Fitting a two-helix minibinder to a perlucin-like protein

A binder at this site has to cover two kinds of chemistry at once. The target, a perlucin-like protein from scallops (Pectinidae), presents a helix with exposed nonpolar side chains, bordered by acidic and basic groups. Covering the nonpolar surface releases ordered water, but any charge buried along with it needs a partner. Every complex described here is a computed model, and every binding outcome is a prediction rather than a measurement.

The target sequence is: MWKYVFTIACLHNLVSVYCQTGSCRDGYTRHANSCYRFHHVELSWPESVTFCKATGSYLVRVETEAEHDFLKLKAKEMLGTYPLYSFWIGATDAVENGKWLWADILTRLVYTKWALGQPNNSPGEDCAGLYYQGGYDFGDWVCRTLLHPICEADLQVQGETVIG

The starting binder, with 69 residues, is: DDYDPDKGYSDEEKRREFAKEMLELMLEQAKEFVKLRDEGGFDDPEEEAVKFIRQFREKFEEIRERYQQ

Predicted complex (target, then binder):
């Protein structure tokens, strides 16, 4: 009975938020309007970019303090289960030294929070991650360093209330 | 003028070309894996992605070495 009422409201655009409300696919944790998955696999930064993309996601973008605080909390929860990890994020300055970009959309970072003494911008340290010893503030590494990717994905729109 | 003509702008151009080649390779690998996944119907796509990606580690190092010279 009530399923037809919800479907009609969705088609009239009065509750478009309900029609666009989604969930995270299995293995992903929702925070706000995004989905995140911390991986235990060790990959280089280029491998991490490819891995997230090949699995329908992207190497995480840390775009706000609120998002950063959530990721730090999750990373610290993993510290209680040794071993200690640093994590790759989707930022690189390999295209132009000192100019950090999100690799998947090629836009400059607006929000940054570098750990003390970071980034050092030494030759070859062109990839960014959440630095364990810096409290999961940003650090830079040689891109071939093996760290753990954090993949981010958009919410999956469920079609269960839409017929056809 | 403080720049070193033997290292300055030429080194920056090499870094830019390296980054472009690496990004293109990463995109091509992701597309190739997606095609294989759709043809093969993998039981565990993430594990197969890890196996697929790891076999290219030497290729990434070869690209890096070419641009460091």
């Amino acid at each position: 009975m009530w399923k037809y009422v919800f479907t009609i409201a969705c088609l009239h655009n009065l509750v478009s938020v309900y029609c666009q409300t989604g969930s995270c696919r299995d293995g992903y944790t929702r925070h706000a309007n995004s989905c995140y998955r911390f991986h235990h696999v060790e990959l280089s930064w280029p491998e991490s970019v490819t891995f997230c993309k090949a699995t329908g996601s992207y190497l995480v973008r840390v775009e706000t303090e609120a998002e950063h605080d959530f990721l730090k909390l999750k990373a610290k929860e993993m510290l209680g289960t040794y071993p200690l990890y640093s994590f790759w994020i989707g930022a690189t300055d390999a295209v132009e030294n000192g100019k950090w970009l999100w690799a998947d959309i090629l836009t400059r970072l607006v929000y940054t929070k570098w750990a003390l003494g970071q980034p050092n911008n030494s030759p070859g340290e062109d990839c960014a991650g959440l630095y364990y010893q810096g409290g999961y503030d940003f650090g830079d590494w040689v891109c071939r360093t093996l760290l753990h990717p954090i993949c981010e994905a958009d919410l999956q729109v469920q079609g269960e209330t839409v017929i056809g | 003028d403080d720049y070193d003509p033997d290292k300055g702008y030429s080194d920056e151009e090499k870094r830019r070309e390296f980054a472009k080649e690496m990004l293109e390779l990463m995109l091509e690998q992701a597309k190739e894996f997606v095609k294989l996944r759709d043809e093969g119907g993998f039981d565990d796509p993430e594990e197969e992605a890890v196996k697929f990606i790891r076999q290219f580690r030497e290729k990434f190092e070869e690209i890096r070495e070419r641009y460091q010279q």

Each trial mutates the best design so far, called the parent, and is compared with it. Mutations always refer to the binder.

Trial 1 makes E46D in the second helix, where the glutamate forms a salt bridge with target R37 and rests against target F51. Placed in the parent, the mutation shifts predicted binding unfavorably, and no reliable complex emerges. Aspartate keeps the charge but is one methylene shorter, so reach may matter in this parent. The starting design stays.

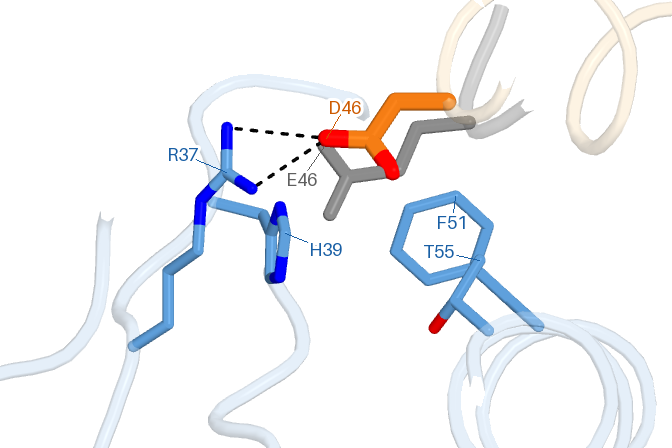
E46D near target R37, H39, F51 and T55, with the old side chain gray, the new one orange and target residues blue. Each close-up shows one of several predicted models, with close polar atoms joined by dashes; the text follows the consensus of the predictions, so the two can differ.

Trial 2 makes L23F in the first helix, where the leucine has no steady contact with the target. The computed outcome is an improvement. The phenylalanine lies against target W45 and T92, probably because its larger ring spans a gap that leucine cannot. This variant becomes the parent.

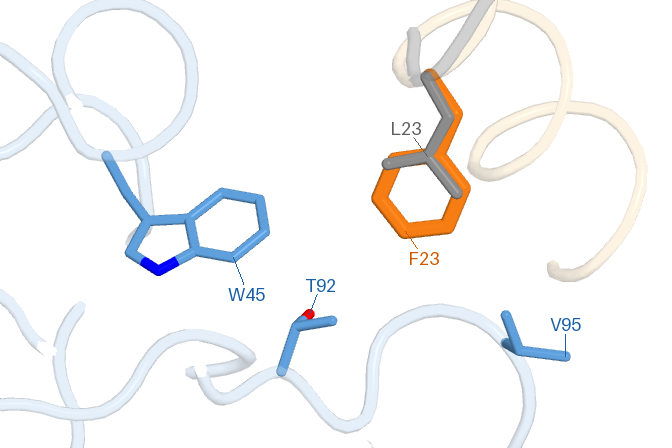
L23F with target W45, T92 and V95.

Trial 3 combines D4E, R15Y and A30D. Binder D4 makes no lasting contact, and A30 touches target K53. Binder R15 pairs with target D93 and D126, hydrogen bonds to the backbone of D93 and A94, and lies along A94, V95 and N97. The set is predicted to weaken binding greatly, leaves the placement uncertain, and is dropped. Removing a positive charge from an acidic patch is a plausible cause, though the mutations cannot be separated.

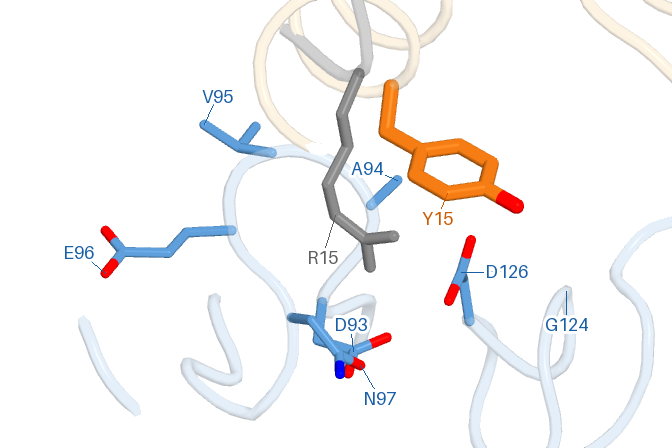
R15Y, laid onto the earlier pose, with target D93, A94, V95, N97 and D126.

Trial 4 makes R54F, replacing an arginine that hydrogen bonds to the backbone of target E42. Introducing it sharply lowers predicted affinity, and the binder finds no dependable position. Phenylalanine cannot donate that bond and may sit poorly at this polar edge. The parent keeps R54.

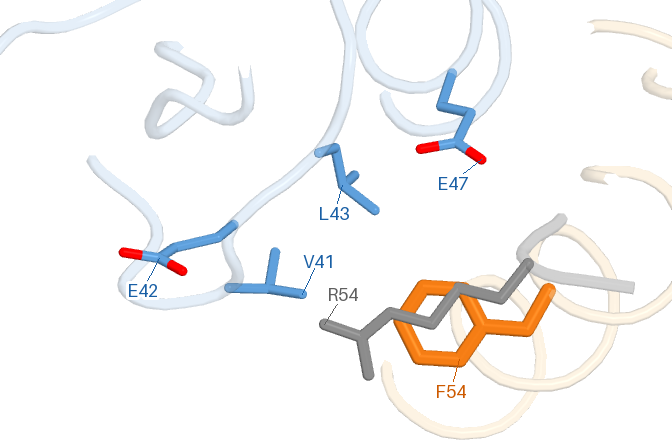
R54F with target V41, E42, L43 and E47.

Trial 5 changes the binder by D1P, Y3N and M22I. Of the old residues, only M22 steadily touches the target, at P46. The modelled result is a steep decline without a well-defined complex, so the set is discarded. Isoleucine branches near the backbone and may fit less easily than methionine, but the other mutations could also contribute.

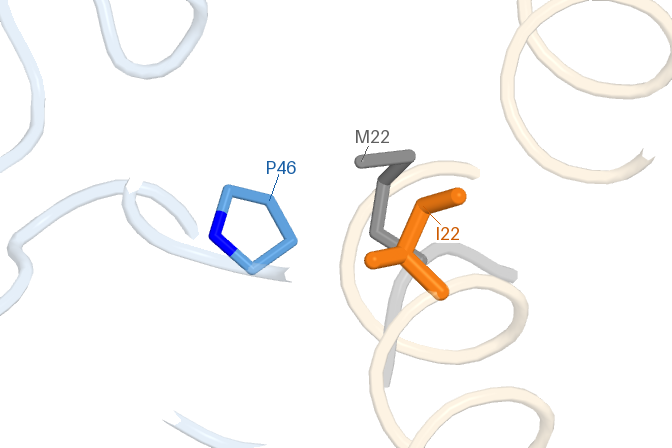
M22I with target P46.

Trial 6 makes R64F, replacing an arginine that sits close to the like charge of target R144. The prediction flags a large gain in affinity. The new ring lies against target P46, C143 and R144. Binder E61 now pairs with R144 and binder M22 reaches target W45, although the packing of binder F23 on target T92 and binder R57 on target E47 lapses. The likely benefit is twofold: a repulsion disappears and nonpolar surface is covered. R64F is carried forward.

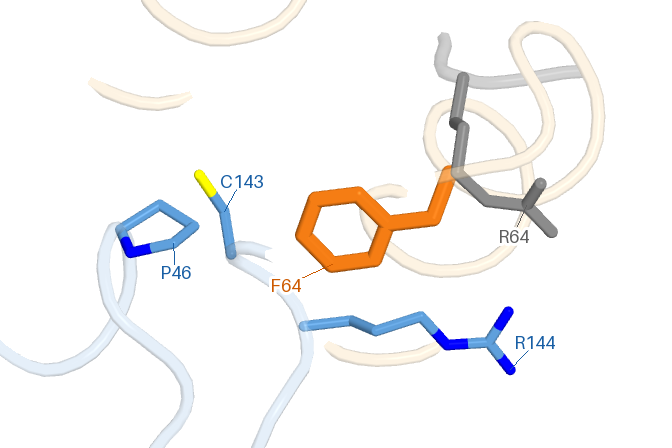
R64F with target P46, C143 and R144.

Trial 7 makes I53E, where the isoleucine nestles against target E47, T50 and F51. The mutation shifts predicted binding very unfavorably, with no credible docking. A carboxylate here would probably lose its water and face the negative charge of E47. The parent is unchanged.

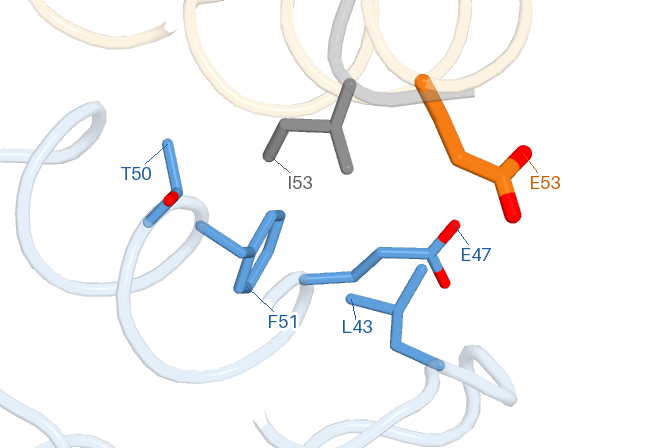
I53E, laid onto the earlier pose, with target L43, E47, T50 and F51.

Trial 8 replaces the same isoleucine with an aromatic residue, I53F. The computed outcome is a loss, though a milder one. The ring keeps the old contacts and adds target L43, so the contacts alone do not explain it. Together, these substitutions suggest that the position needs a compact shape as well as nonpolar character. I53 stays.

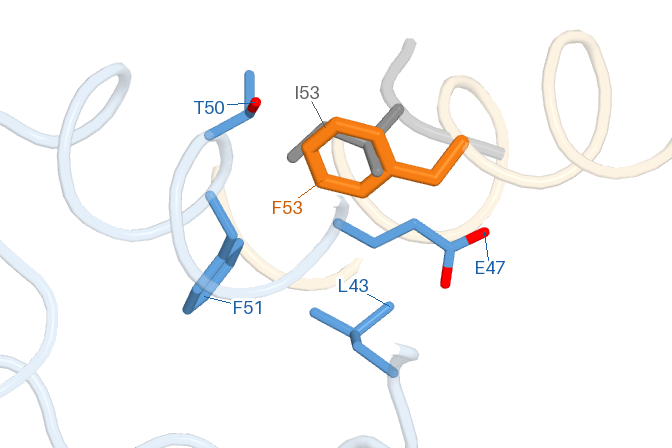
I53F with target L43, E47, T50 and F51.

Trial 9 makes F60A, removing a ring that rests on target P46. This is predicted to weaken binding severely. Alanine no longer holds contact with the target, and binder M22 loses target W45. The ring thus appears both to cover the proline and to support nearby packing, and it is retained.

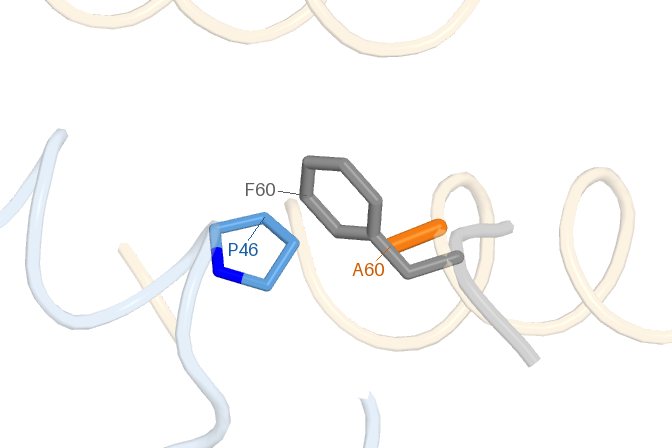
F60A with target P46.

Trial 10 makes M26Y, where the methionine lies across target W45, P46 and V49. Introducing tyrosine greatly lowers predicted affinity, and no convincing complex forms in the model. A flexible chain can follow this uneven surface, whereas a rigid ring with a hydroxyl may crowd it. The parent keeps M26.

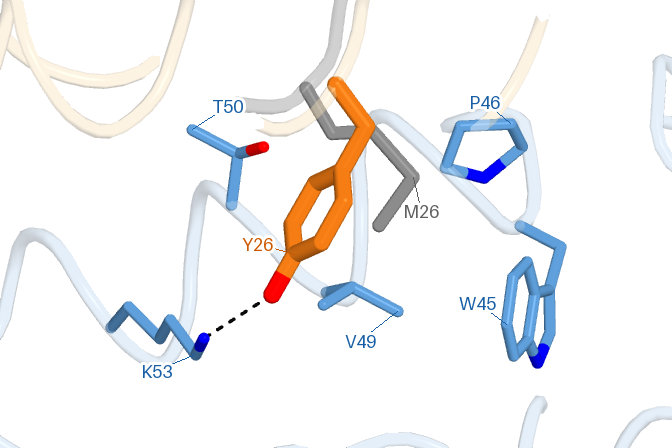
M26Y with target W45, P46, V49, T50 and K53.

Trial 11 makes Q29E, F33Y and F64L together. Binder Q29 touches and hydrogen bonds to target T50, F33 rests on target A54, and F64 covers target P46, C143 and R144. Modelled binding declines steeply. E29 only grazes T50, Y33 keeps A54, and L64 retains just R144, which loses its salt bridge with binder E61. Added packing by binder F23 and R57 does not compensate. The smaller residue at 64 and the lost hydrogen bond are both suspects, and the set is dropped.

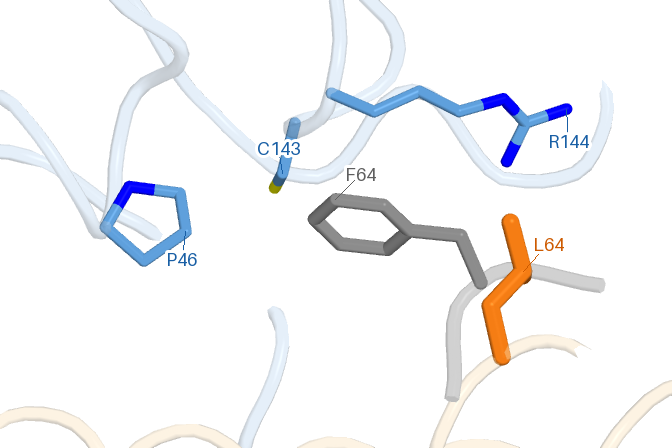
F64L with target P46, C143 and R144.

Trial 12 combines A30V, K59Q and Q68E, at positions with no steady target contact in this parent. The prediction flags a gain in affinity. V30 now meets target T50 and K53, E68 pairs with target R144, and Q59 remains out of contact. Binder E46 also reaches target T55, and binder R37 bonds to the backbone of target G164. Better filling and charge pairing could each help, but neither is isolated. All three mutations enter the parent.

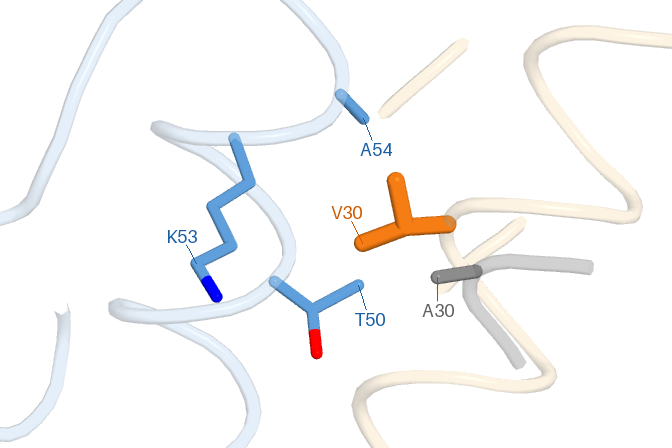
A30V with target T50, K53 and A54.

Trial 13 returns to E46D, with the glutamate now touching target R37, F51 and T55 and still paired with R37. In this parent the shift in predicted binding is strongly unfavorable. Aspartate keeps the salt bridge and F51 but loses the packing on target R37 and T55, while binder R37 releases target G164. Shortening may loosen this end of the interface in this background. E46 stays.

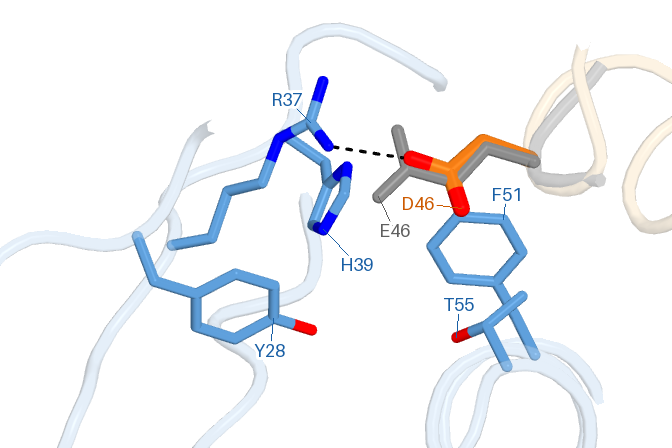
E46D with target Y28, R37, H39, F51 and T55.

Trial 14 replaces that same glutamate with proline, E46P. The computed outcome is a large loss, with no trustworthy placement. Proline removes the charge that pairs with target R37 and constrains the backbone, and either could be responsible. The mutation is rejected.

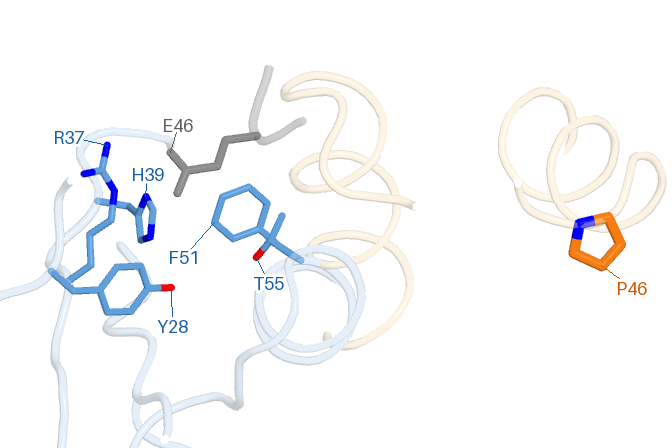
E46P, laid onto the earlier pose, with target Y28, R37, H39, F51 and T55.

Trial 15 combines R15T, F33M and V50F. Binder R15 pairs with target D93 and D126, F33 touches target A54, and V50 touches target V41 and F51. The set is predicted to weaken binding. The binder shifts: T15 meets target P123 and G124, M33 adds target K53, and F50 loses V41. Along the first helix, some contacts with target W45, A94 and V95 give way to others with T92, V95 and C143. Lost salt bridges or extra bulk at 50 might drive this movement. The parent stands.

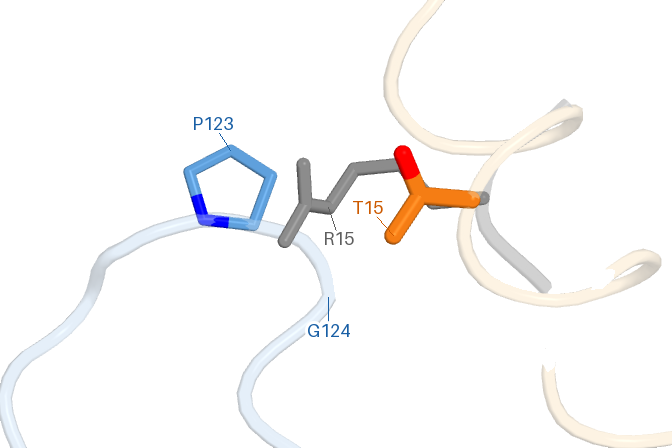
R15T, with the old binder laid onto the new pose, near target P123 and G124.

Trial 16 makes P45V near the start of the second helix, where the proline only brushes target T55. Introducing valine raises predicted affinity. It too hardly reaches T55, so direct contact does not explain the gain. Binder R37 switches its backbone hydrogen bond from target G164 to A54, perhaps reflecting a small adjustment of the helices. P45V is carried forward.

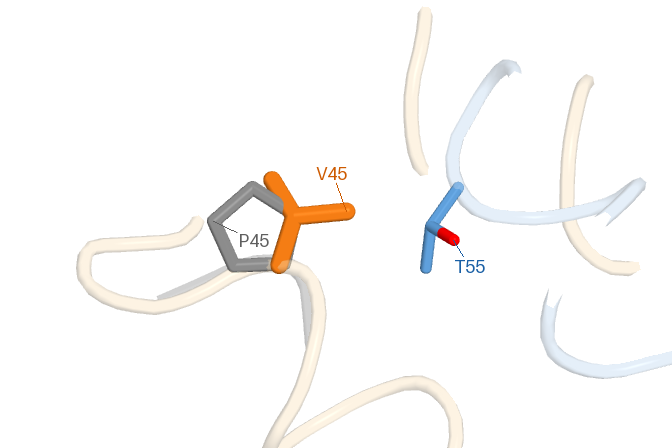
P45V with target T55.

Trial 17 makes E46D beside the new valine, the glutamate again contacting target R37, F51 and T55. The modelled outcome is essentially no change. Aspartate keeps the salt bridge and F51, as in trial 13, and binder Q29 gains contact with target T50. The cost of the shorter chain therefore seems to depend on its surroundings, possibly on the neighbor at 45. With no gain, the parent keeps E46.

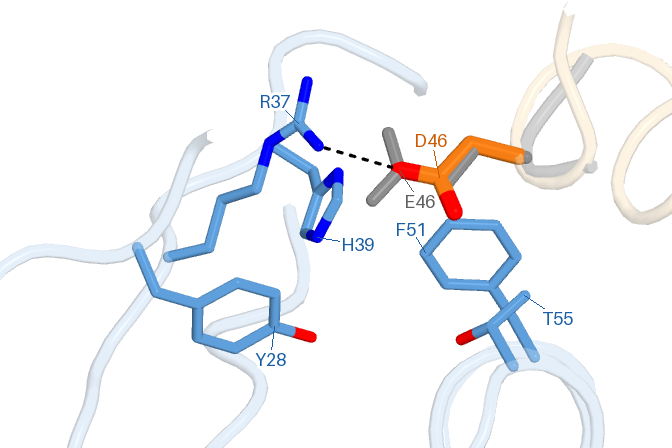
E46D with target Y28, R37, H39, F51 and T55.

Trial 18 makes G40K in the loop between the helices, where glycine has no steady target contact. The prediction flags little effect on affinity. Lysine also stays out of contact, probably in solvent, although binder R37 loses its bond to target A54. The mutation is not adopted.

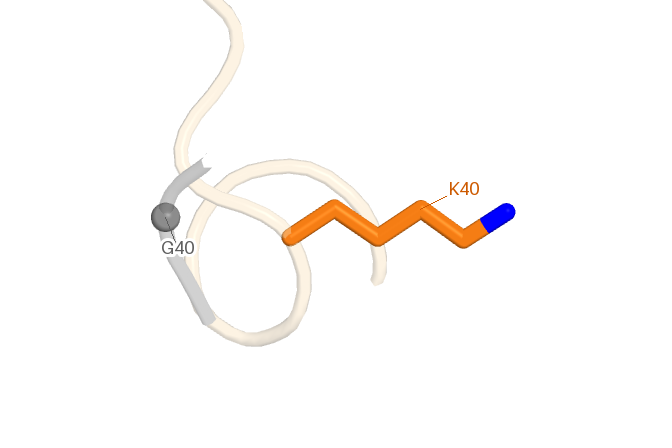
G40K, with no target residue close enough to draw.

Trial 19 combines D11E, M22L and E46D. Binder D11 has no lasting contact, M22 touches target W45 and P46, and E46 has the same partners as before. Placed in the parent, the set leaves predicted binding about where it was. E11 stays free, L22 keeps only P46, D46 keeps its salt bridge and F51, and binder Q29 meets target T50. These conservative changes seem tolerated together, though small effects could cancel. The parent stays.

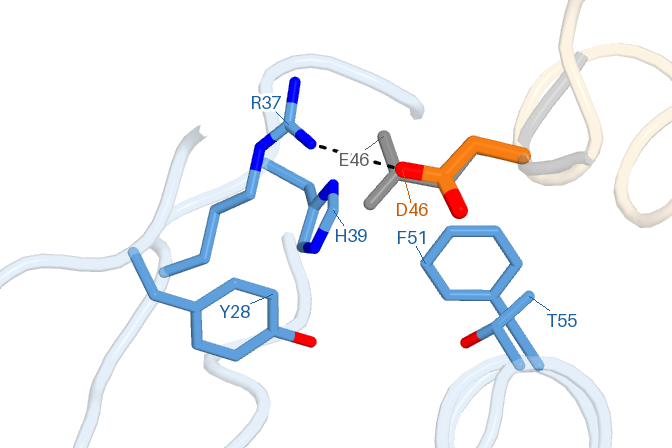
E46D with target Y28, R37, H39, F51 and T55.

The best design is the one from trial 16, carrying L23F, A30V, P45V, K59Q, R64F and Q68E. It is predicted to bind far better than the start, with a confidently modelled interface.

Its sequence is: DDYDPDKGYSDEEKRREFAKEMFELMLEQVKEFVKLRDEGGFDDVEEEAVKFIRQFREQFEEIFERYEQ

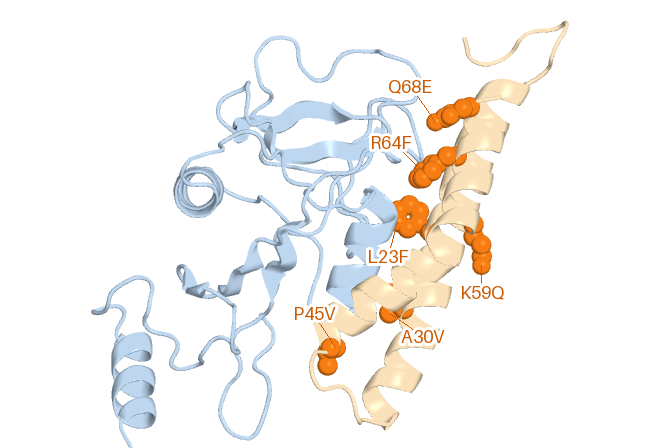
The final complex, with the target pale blue, the binder pale orange and side chains that differ from the start as orange spheres.

The predictions favor close nonpolar cover of the target helix. Around target W45 and P46, that means aromatic rings at binder positions 23, 60 and 64, flexible methionine at 26, and methionine or perhaps leucine at 22. Around target T50 and F51, they favor isoleucine at 53, with valines at 30 and 50 less directly tested. Valine is preferred to proline at 45, despite making little contact.

At the rim, the favored design answers the target's charges. Binder R15 faces the loop around target D93 and D126, binder R57 pairs with target E47, binder E61 and E68 pair with target R144, and an acid at 46 meets target R37, with glutamate more dependable across parents than aspartate. The predictions argue against a positive charge beside target R144, an acid at 53, proline at 46, and a small residue at 60. They also warn against adding rings indiscriminately, since those tried at 26, 53 and 54 all lower computed affinity.